# Designing a nanobody against a Lentimicrobium DUF4174 protein

The target was a DUF4174 domain-containing protein from Lentimicrobium, and the sequence shown may be just one domain of it. The modeled site was a largely helical surface, extending into the C-terminal tail, with a mixture of charged, polar and hydrophobic residues.

Target sequence: MKALVFVFLIIFYSGMNGIAQNRIQGWNTEKITSIQVELTSPDSETEIYIFNTKQDIDTIISFLKNIDFRELNGNSIDAEVQKNNWKCKIVFQGQRDQVYLYKKSGCVGKTSFLIDDNVIENFRIMVEELLSKAQ

Starting nanobody (VHH): QVQLQESGGGLVQAGGSLRLSCAASGTTSSIRSAGWYRQAPGKEREFVATIFATGFAFYADSVKGRFTISRDNAKNTVYLQMNSLKPEDTAVYYCAVIFEDERGPRYWGQGTQVTVSS

Predicted starting complex, target first:
């Protein structure tokens, strides 16, 4: 009991400091049959990509599961920063919640979080990898 | 021409460890992102791990906590440390690399066999 409770409390405490709010880790990824990625550039041009292979879906979901989503603590998402930077909307066939990624923030469903500055750039790089052909 | 040379595969008992290496040659560009994929006989190639130039890394659920991807920029080399190996990890492992050239192609290695016996 004590050892199990201690391990559970450590995991729960870490989650309460941000990691527990990565609800994507609890998703049933076997039900996800396609992923739509909308990338909007700083100059407001949007491109839409559809991923429907198991390999691509697994890669995208694995990326999202590794994002450190942290609580906002009432301090804001700078609208000017978002306006002048890339934005990403991710929609899943088989999962109700959508994911949004911005320069310093993101949303999972209706809940907003802080994320590291480099997450959206790394996500864009991953999308390029998935779209590239082998050389 | 860019070439990726994988090494470090082999036969290992369940519970054992292996370290895969992927050395890039034929370019002066730094690695922007690198990853490992694997393919077992009769199955589709699946994602294993990726690391970016920033140090951000992510893993497939099946290997998280057991595998660690890392990089040595001075050697232009990417590694996959595989611990607590299981028979289900048996596959040909491929590295894939994108270099800092904007929108450059992804390069693939030839693959290295990993076999985990029970």
């Amino acid at each position: 009991m004590k050892a199990l409770v201690f391990v559970f409390l450590i995991i729960f405490y870490s989650g309460m400091n941000g990691i527990a709010q990565n609800r994507i880790q609890g998703w049933n990824t076997e039900k996800i049959t396609s992923i739509q990625v909308e990338l909007t550039s700083p100059d407001s041009e949007t491109e839409i990509y559809i991923f429907n292979t198991k390999q691509d879906i697994d890669t995208i979901i694995s990326f999202l599961k590794n994002i450190d989503f942290r609580e906002l603590n009432g301090n804001s998402i700078d609208a000017e920063v978002q306006k002048n930077n890339w934005k990403c909307k991710i929609v899943f066939q088989g999962q109700r919640d959508q994911v949004y990624l911005y320069k310093k923030s993101g949303c999972v469903g209706k809940t907003s979080f802080l994320i590291d500055d480099n997450v959206i750039e790394n996500f864009r790089i991953m999308v390029e990898e998935l779209l590239s052909k082998a050389q | 021409q860019v070439q990726l040379q994988e090494s470090g595969g082999g036969l290992v008992q369940a519970g054992g460890s292996l370290r895969l290496s992927c050395a890039a040659s034929g370019t002066t560009s730094s690695i922007r992102s690198a990853g490992w994929y694997r393919q077992a006989p009769g199955k589709e190639r699946e994602f294993v791990a990726t690391i970016f130039a920033t140090g951000f890394a992510f893993y497939a659920d099946s290997v998280k906590g057991r595998f660690t991807i890392s990089r040595d920029n001075a050697k232009n080399t990417v590694y996959l440390q595989m611990n607590s190996l299981k028979p289900e990890d048996t596959a040909v492992y491929y590295c894939a690399v994108i270099f800092e050239d904007e929108r450059g192609p992804r390069y693939w290695g030839q693959g290295t066999q990993v076999t985990v016996s029970s």

Numbering runs sequentially along each chain and follows no antibody scheme. All complexes and binding outcomes were computed, and none was measured. Each variant was compared with the parent sequence, meaning the best design up to that point. The starting nanobody could not be placed reliably on the target.

## 1. G104→D

G104→D, in the binder's CDR3, was predicted to impair binding. Aspartate added a negative charge and restricted a flexible backbone, but neither sequence had a reliable binding mode, so contacts could not explain the result.

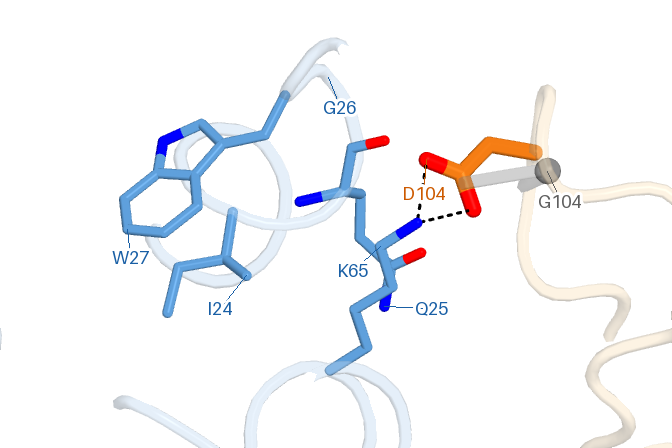
G104→D near target I24, Q25, G26, W27 and K65, with the old binder overlaid on the new pose (old side chain gray, new orange, target residues blue). Here and below, any dashes link polar atoms that lie close in one sampled model; the text counts only contacts that most of the models share.

## 2. R32→V and F52→H

Together, R32→V in CDR1 and F52→H in CDR2 scored below the parent sequence. One removed a positive charge and the other made a ring more polar. Placement remained uncertain, and their effects could not be separated.

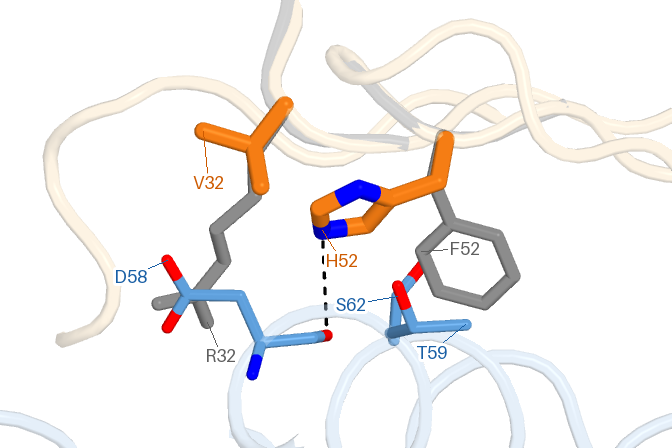
R32→V and F52→H near target D58, T59 and S62, with the old binder overlaid on the new pose.

## 3. F58→R

The calculation disfavored F58→R in CDR2. A hydrophobic ring gave way to a flexible, charged chain, but with no dependable complex before or after, the structural cause was unknown.

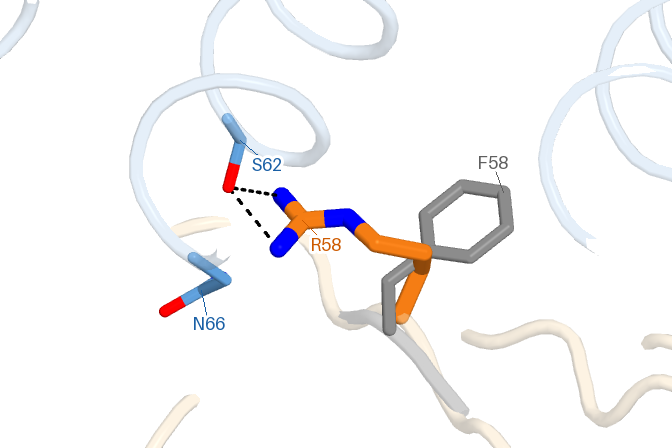
F58→R near target S62 and N66, with the old binder overlaid on the new pose.

## 4. I98→T

With I98→T in CDR3, predicted affinity increased greatly. The nanobody now adopted a well-defined position, with T98 hydrogen-bonded to target E129. Threonine is branched like isoleucine but carries a hydroxyl suited to a carboxylate, which may have helped this particular sequence settle. The variant became the parent sequence.

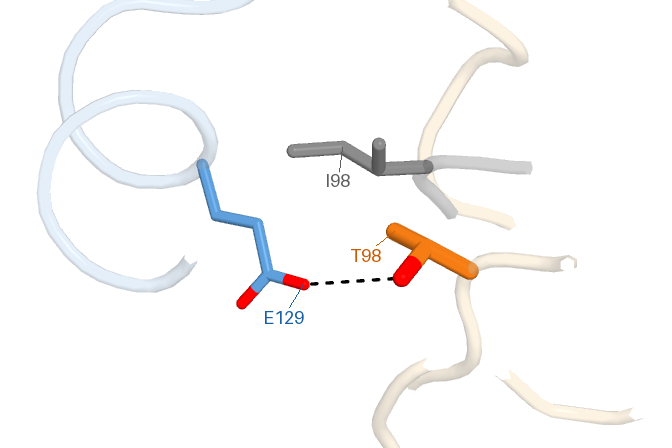
I98→T beside target E129.

## 5. R106→K

R106→K in CDR3 left predicted binding essentially unchanged. Arginine had rested against target E129 and formed a salt bridge with it, whereas lysine only grazed it. The retained positive charge may have been sufficient beside this acidic residue. The parent sequence kept R106.

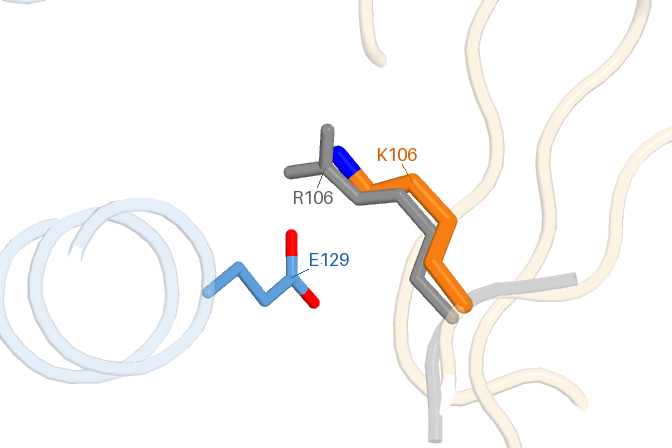
R106→K beside target E129.

## 6. G104→D

On the T98 background, G104→D was predicted to improve binding. Neither residue made a persistent target contact, so any explanation, such as a stiffer CDR3, was speculative. The same substitution had been disfavored in variant 1, showing how much the surrounding sequence can matter. D104 was carried forward.

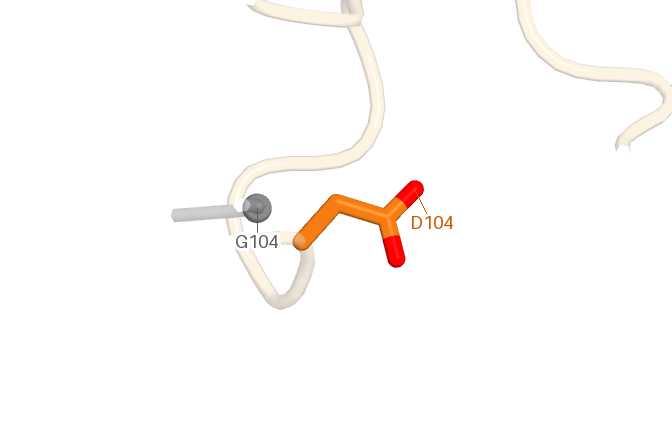
G104→D, with no target residue near enough to be drawn.

## 7. A53→S and P105→N

The combination of A53→S in CDR2 and P105→N in CDR3 scored above the parent sequence. Position 53 had no lasting target contact in either form. Proline had only brushed target Q135, while asparagine lay against it and formed a hydrogen bond, a natural pairing for an amide.

Elsewhere, binder R32, S33 and Y37 gained packing with target E128, E129 and Q55, respectively. Binder F56 lost its packing with target N66, and hydrogen bonds from binder E44 and T98 to target Q55 and E129 disappeared. N105 offered the more visible explanation, but neither substitution was tested alone. Both entered the parent sequence.

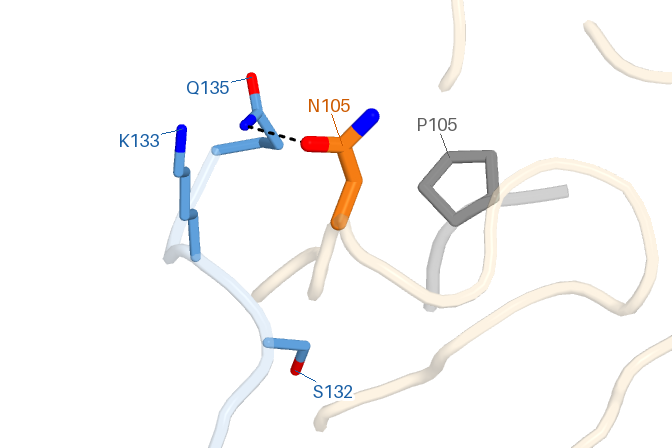
P105→N with target S132, K133 and Q135.

## 8. S33→P

S33→P in CDR1 was expected to give a weaker binder. Serine had contacted and hydrogen-bonded to target E129. Proline touched both I125 and E129 but had no hydrogen-bond donor. The binder also lost R32's packing with target E128, F52's with M126, and T54's hydrogen bond to N122, suggesting that the rigid ring disturbed neighboring loops. S33 stayed.

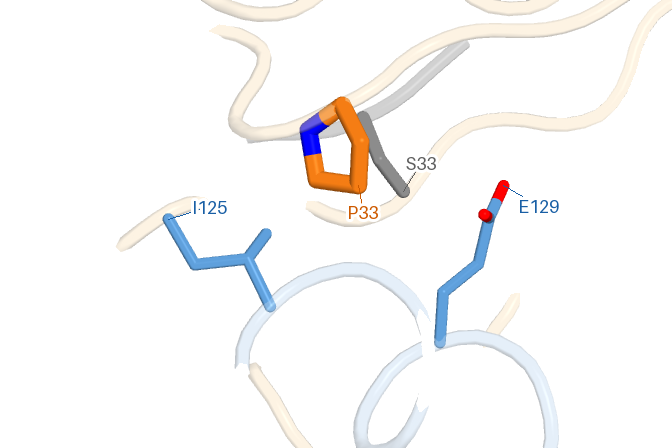
S33→P with target I125 and E129.

## 9. R32→W and F52→Y

Predicted affinity decreased sharply with R32→W in CDR1 and F52→Y in CDR2. Tryptophan preserved arginine's contacts with target I125 and E128 but could not form its salt bridge to E128. Tyrosine kept phenylalanine's contacts with target N122, I125 and M126 but lost F63. The missing charge, an added hydroxyl in a mostly hydrophobic patch, or both could have been responsible. Neither substitution was kept.

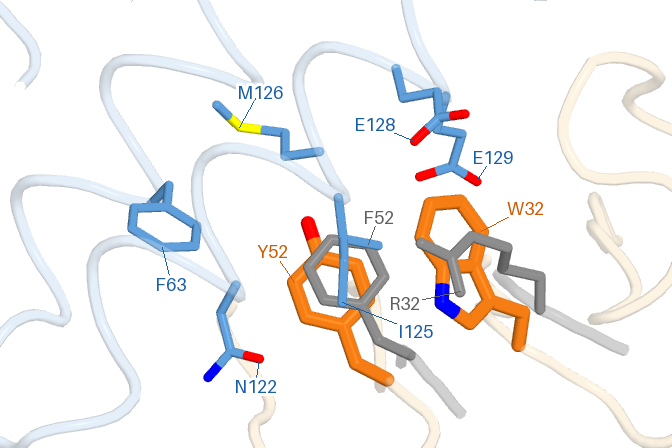
R32→W and F52→Y with target F63, N122, I125, M126, E128 and E129.

## 10. Y59→N

Y59→N in CDR2 was disfavored by the calculation and discarded. Tyrosine had made marginal contact with target S62, and asparagine made similarly faint contacts with S62 and N66. These did not explain the decline, although the ring may have supported the nanobody's own structure.

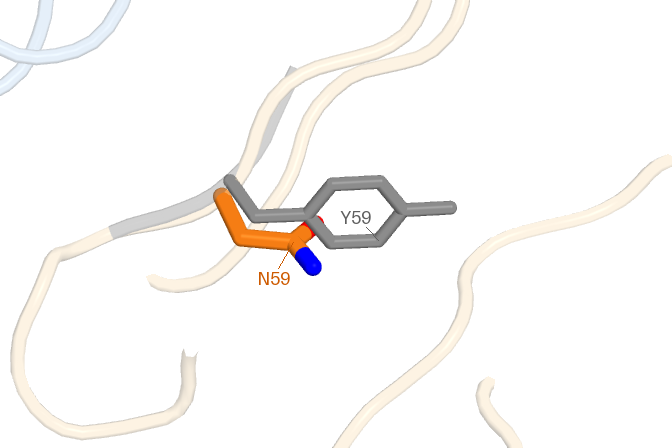
Y59→N, with no target residue within drawing range.

## 11. T98→I

The CDR3 reversion T98→I scored about level with the parent sequence. Threonine by now lay against target E129 without a hydrogen bond. Isoleucine contacted E129 and S132, while binder S33 lost its packing with E129. The hydroxyl thus appeared dispensable, perhaps because the substitutions adopted since variant 4 now stabilized the complex. T98 was retained.

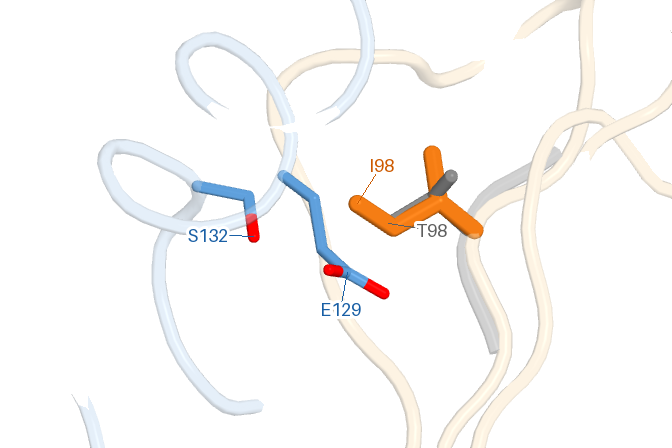
T98→I with target E129 and S132.

## 12. F52→L

The calculation showed no clear preference for or against F52→L in CDR2. Leucine lost target F63 but still met N122, I125 and M126. Binder R32 lost packing with target I125 and E128, as did R103 with E128. In exchange, R32 gained a salt bridge and T98 a hydrogen bond to target E129, and R103 gained a backbone hydrogen bond to S132.

An aliphatic side chain apparently sufficed here, so losing F63 alone was unlikely to explain variant 9. The parent sequence kept F52.

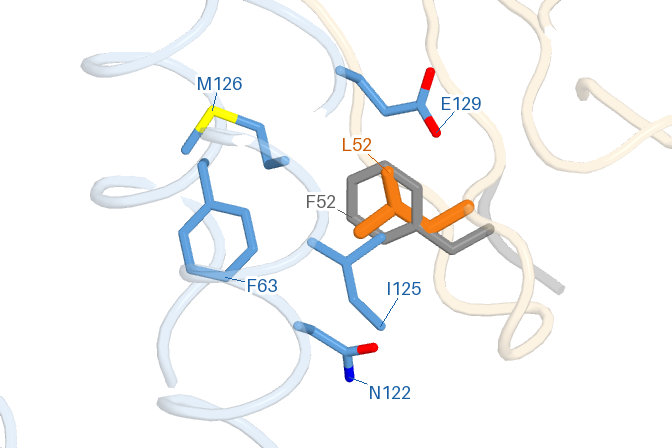
F52→L with target F63, N122, I125, M126 and E129.

## 13. A57→V and Y107→M

Pairing A57→V in CDR2 with Y107→M in CDR3 was predicted to impair binding severely. Alanine's backbone hydrogen bond to target N66 and tyrosine's packing with Q135 both vanished, and neither replacement held a target contact. Binder R32 and R103 also lost packing with target E128, and S33 with E129. Valine's branching may have shifted the backbone, or methionine may have poorly replaced a flat ring. Their contributions were unresolved, and both were dropped.

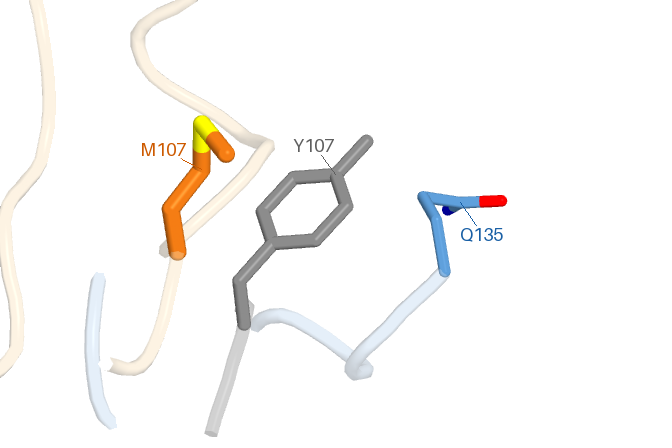
Y107→M beside target Q135.

## 14. R103→T

R103→T in CDR3 scored far below the parent sequence. Arginine had lain along target E128 and formed a salt bridge, while the short, neutral threonine scarcely reached it. Binder F56 regained contact with target N66, but R32 and S33 lost packing with E128 and E129. Arginine's reach and charge probably anchored this part of the interface, and it was retained.

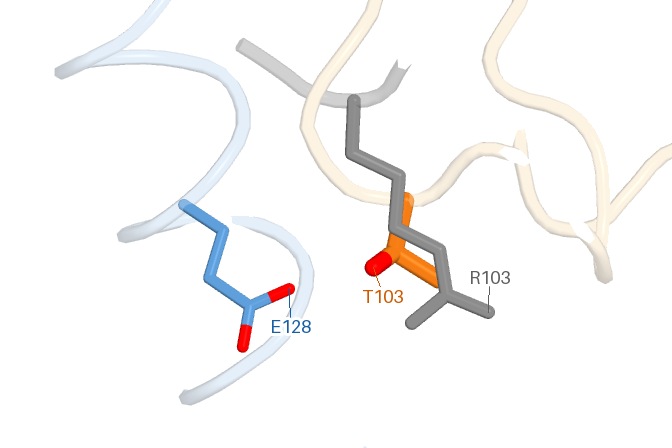
R103→T beside target E128.

## 15. F56→K

A much weaker binder was expected from F56→K in CDR2. Phenylalanine had nestled against target F63 and N122, and with lysine the complex could no longer be modeled reliably. A charged, flexible chain was probably a poor replacement for a ring beside F63. F56 stayed.

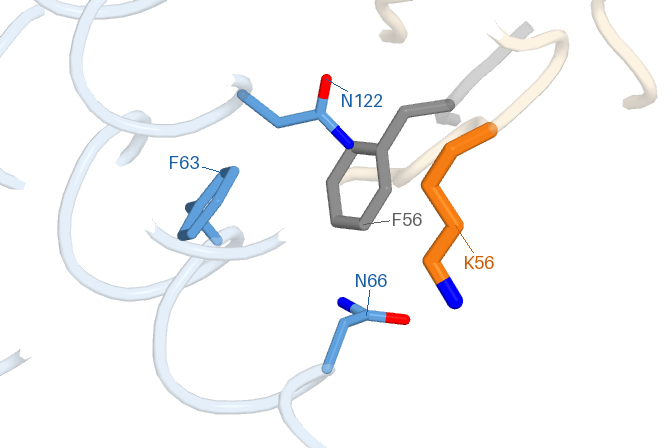
F56→K with target F63, N66 and N122.

## 16. F52→D and Y107→V

F52→D in CDR2 with Y107→V in CDR3 was strongly disfavored by the calculation. F52 had contacted target F63, N122, I125 and M126, and Y107 had contacted Q135, but the variant had no dependable binding mode. Burying a carboxylate among hydrophobic residues would be costly, although losing tyrosine could also have contributed. The parent sequence was unchanged.

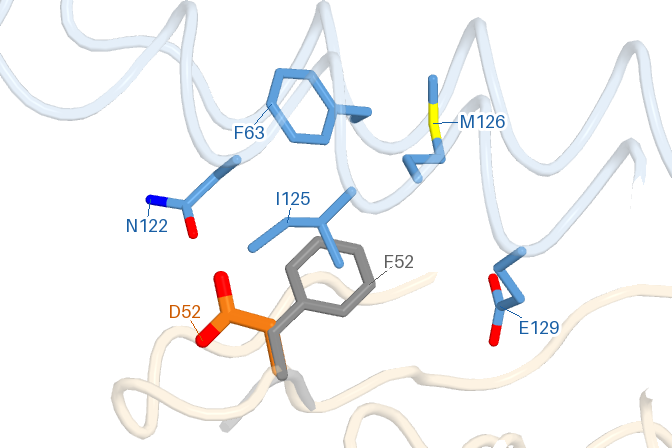
F52→D with target F63, N122, I125, M126 and E129, with the variant overlaid on the earlier design's pose.

## The final design

Variant 7 was the best overall, carrying A53→S, I98→T, G104→D and P105→N. It had a confidently modeled interface and was predicted to bind far better than the start.

Final sequence: QVQLQESGGGLVQAGGSLRLSCAASGTTSSIRSAGWYRQAPGKEREFVATIFSTGFAFYADSVKGRFTISRDNAKNTVYLQMNSLKPEDTAVYYCAVTFEDERDNRYWGQGTQVTVSS

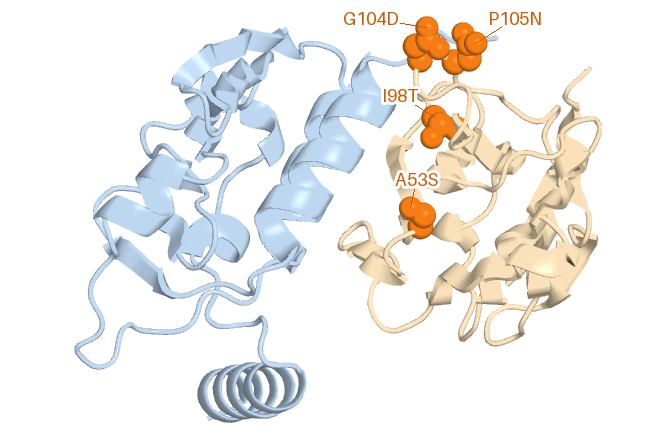
The final complex, with the target pale blue, the binder pale orange and side chains differing from the start as orange spheres.

## What this target wants from a binder

The predictions favored hydrophobic CDR2 side chains over target F63, I125 and M126: phenylalanine or leucine at binder position 52, and phenylalanine at 56. Binder F58 also covered this patch, though it was never varied in a well-defined complex.

Beside target E128 and E129, the favored design offered positive charges and hydrogen-bond donors. Binder R103 had the clearest support, R32 also paired with E128, and S33 was preferred over proline. Position 106 tolerated arginine or lysine, and 98 eventually tolerated threonine or isoleucine.

In the final model, binder N105 and Y107 met target Q135, while the D104 and R106 backbones hydrogen-bonded to K133. Framework residues Y37, F47 and W108 added packing, and D61 formed a salt bridge with target K65.

The calculations argued against charge in the hydrophobic patch, a short neutral residue at 103, proline at 33 and asparagine at 59. Replacing R32, A57 or Y107 also looked risky, although that evidence came only from paired substitutions.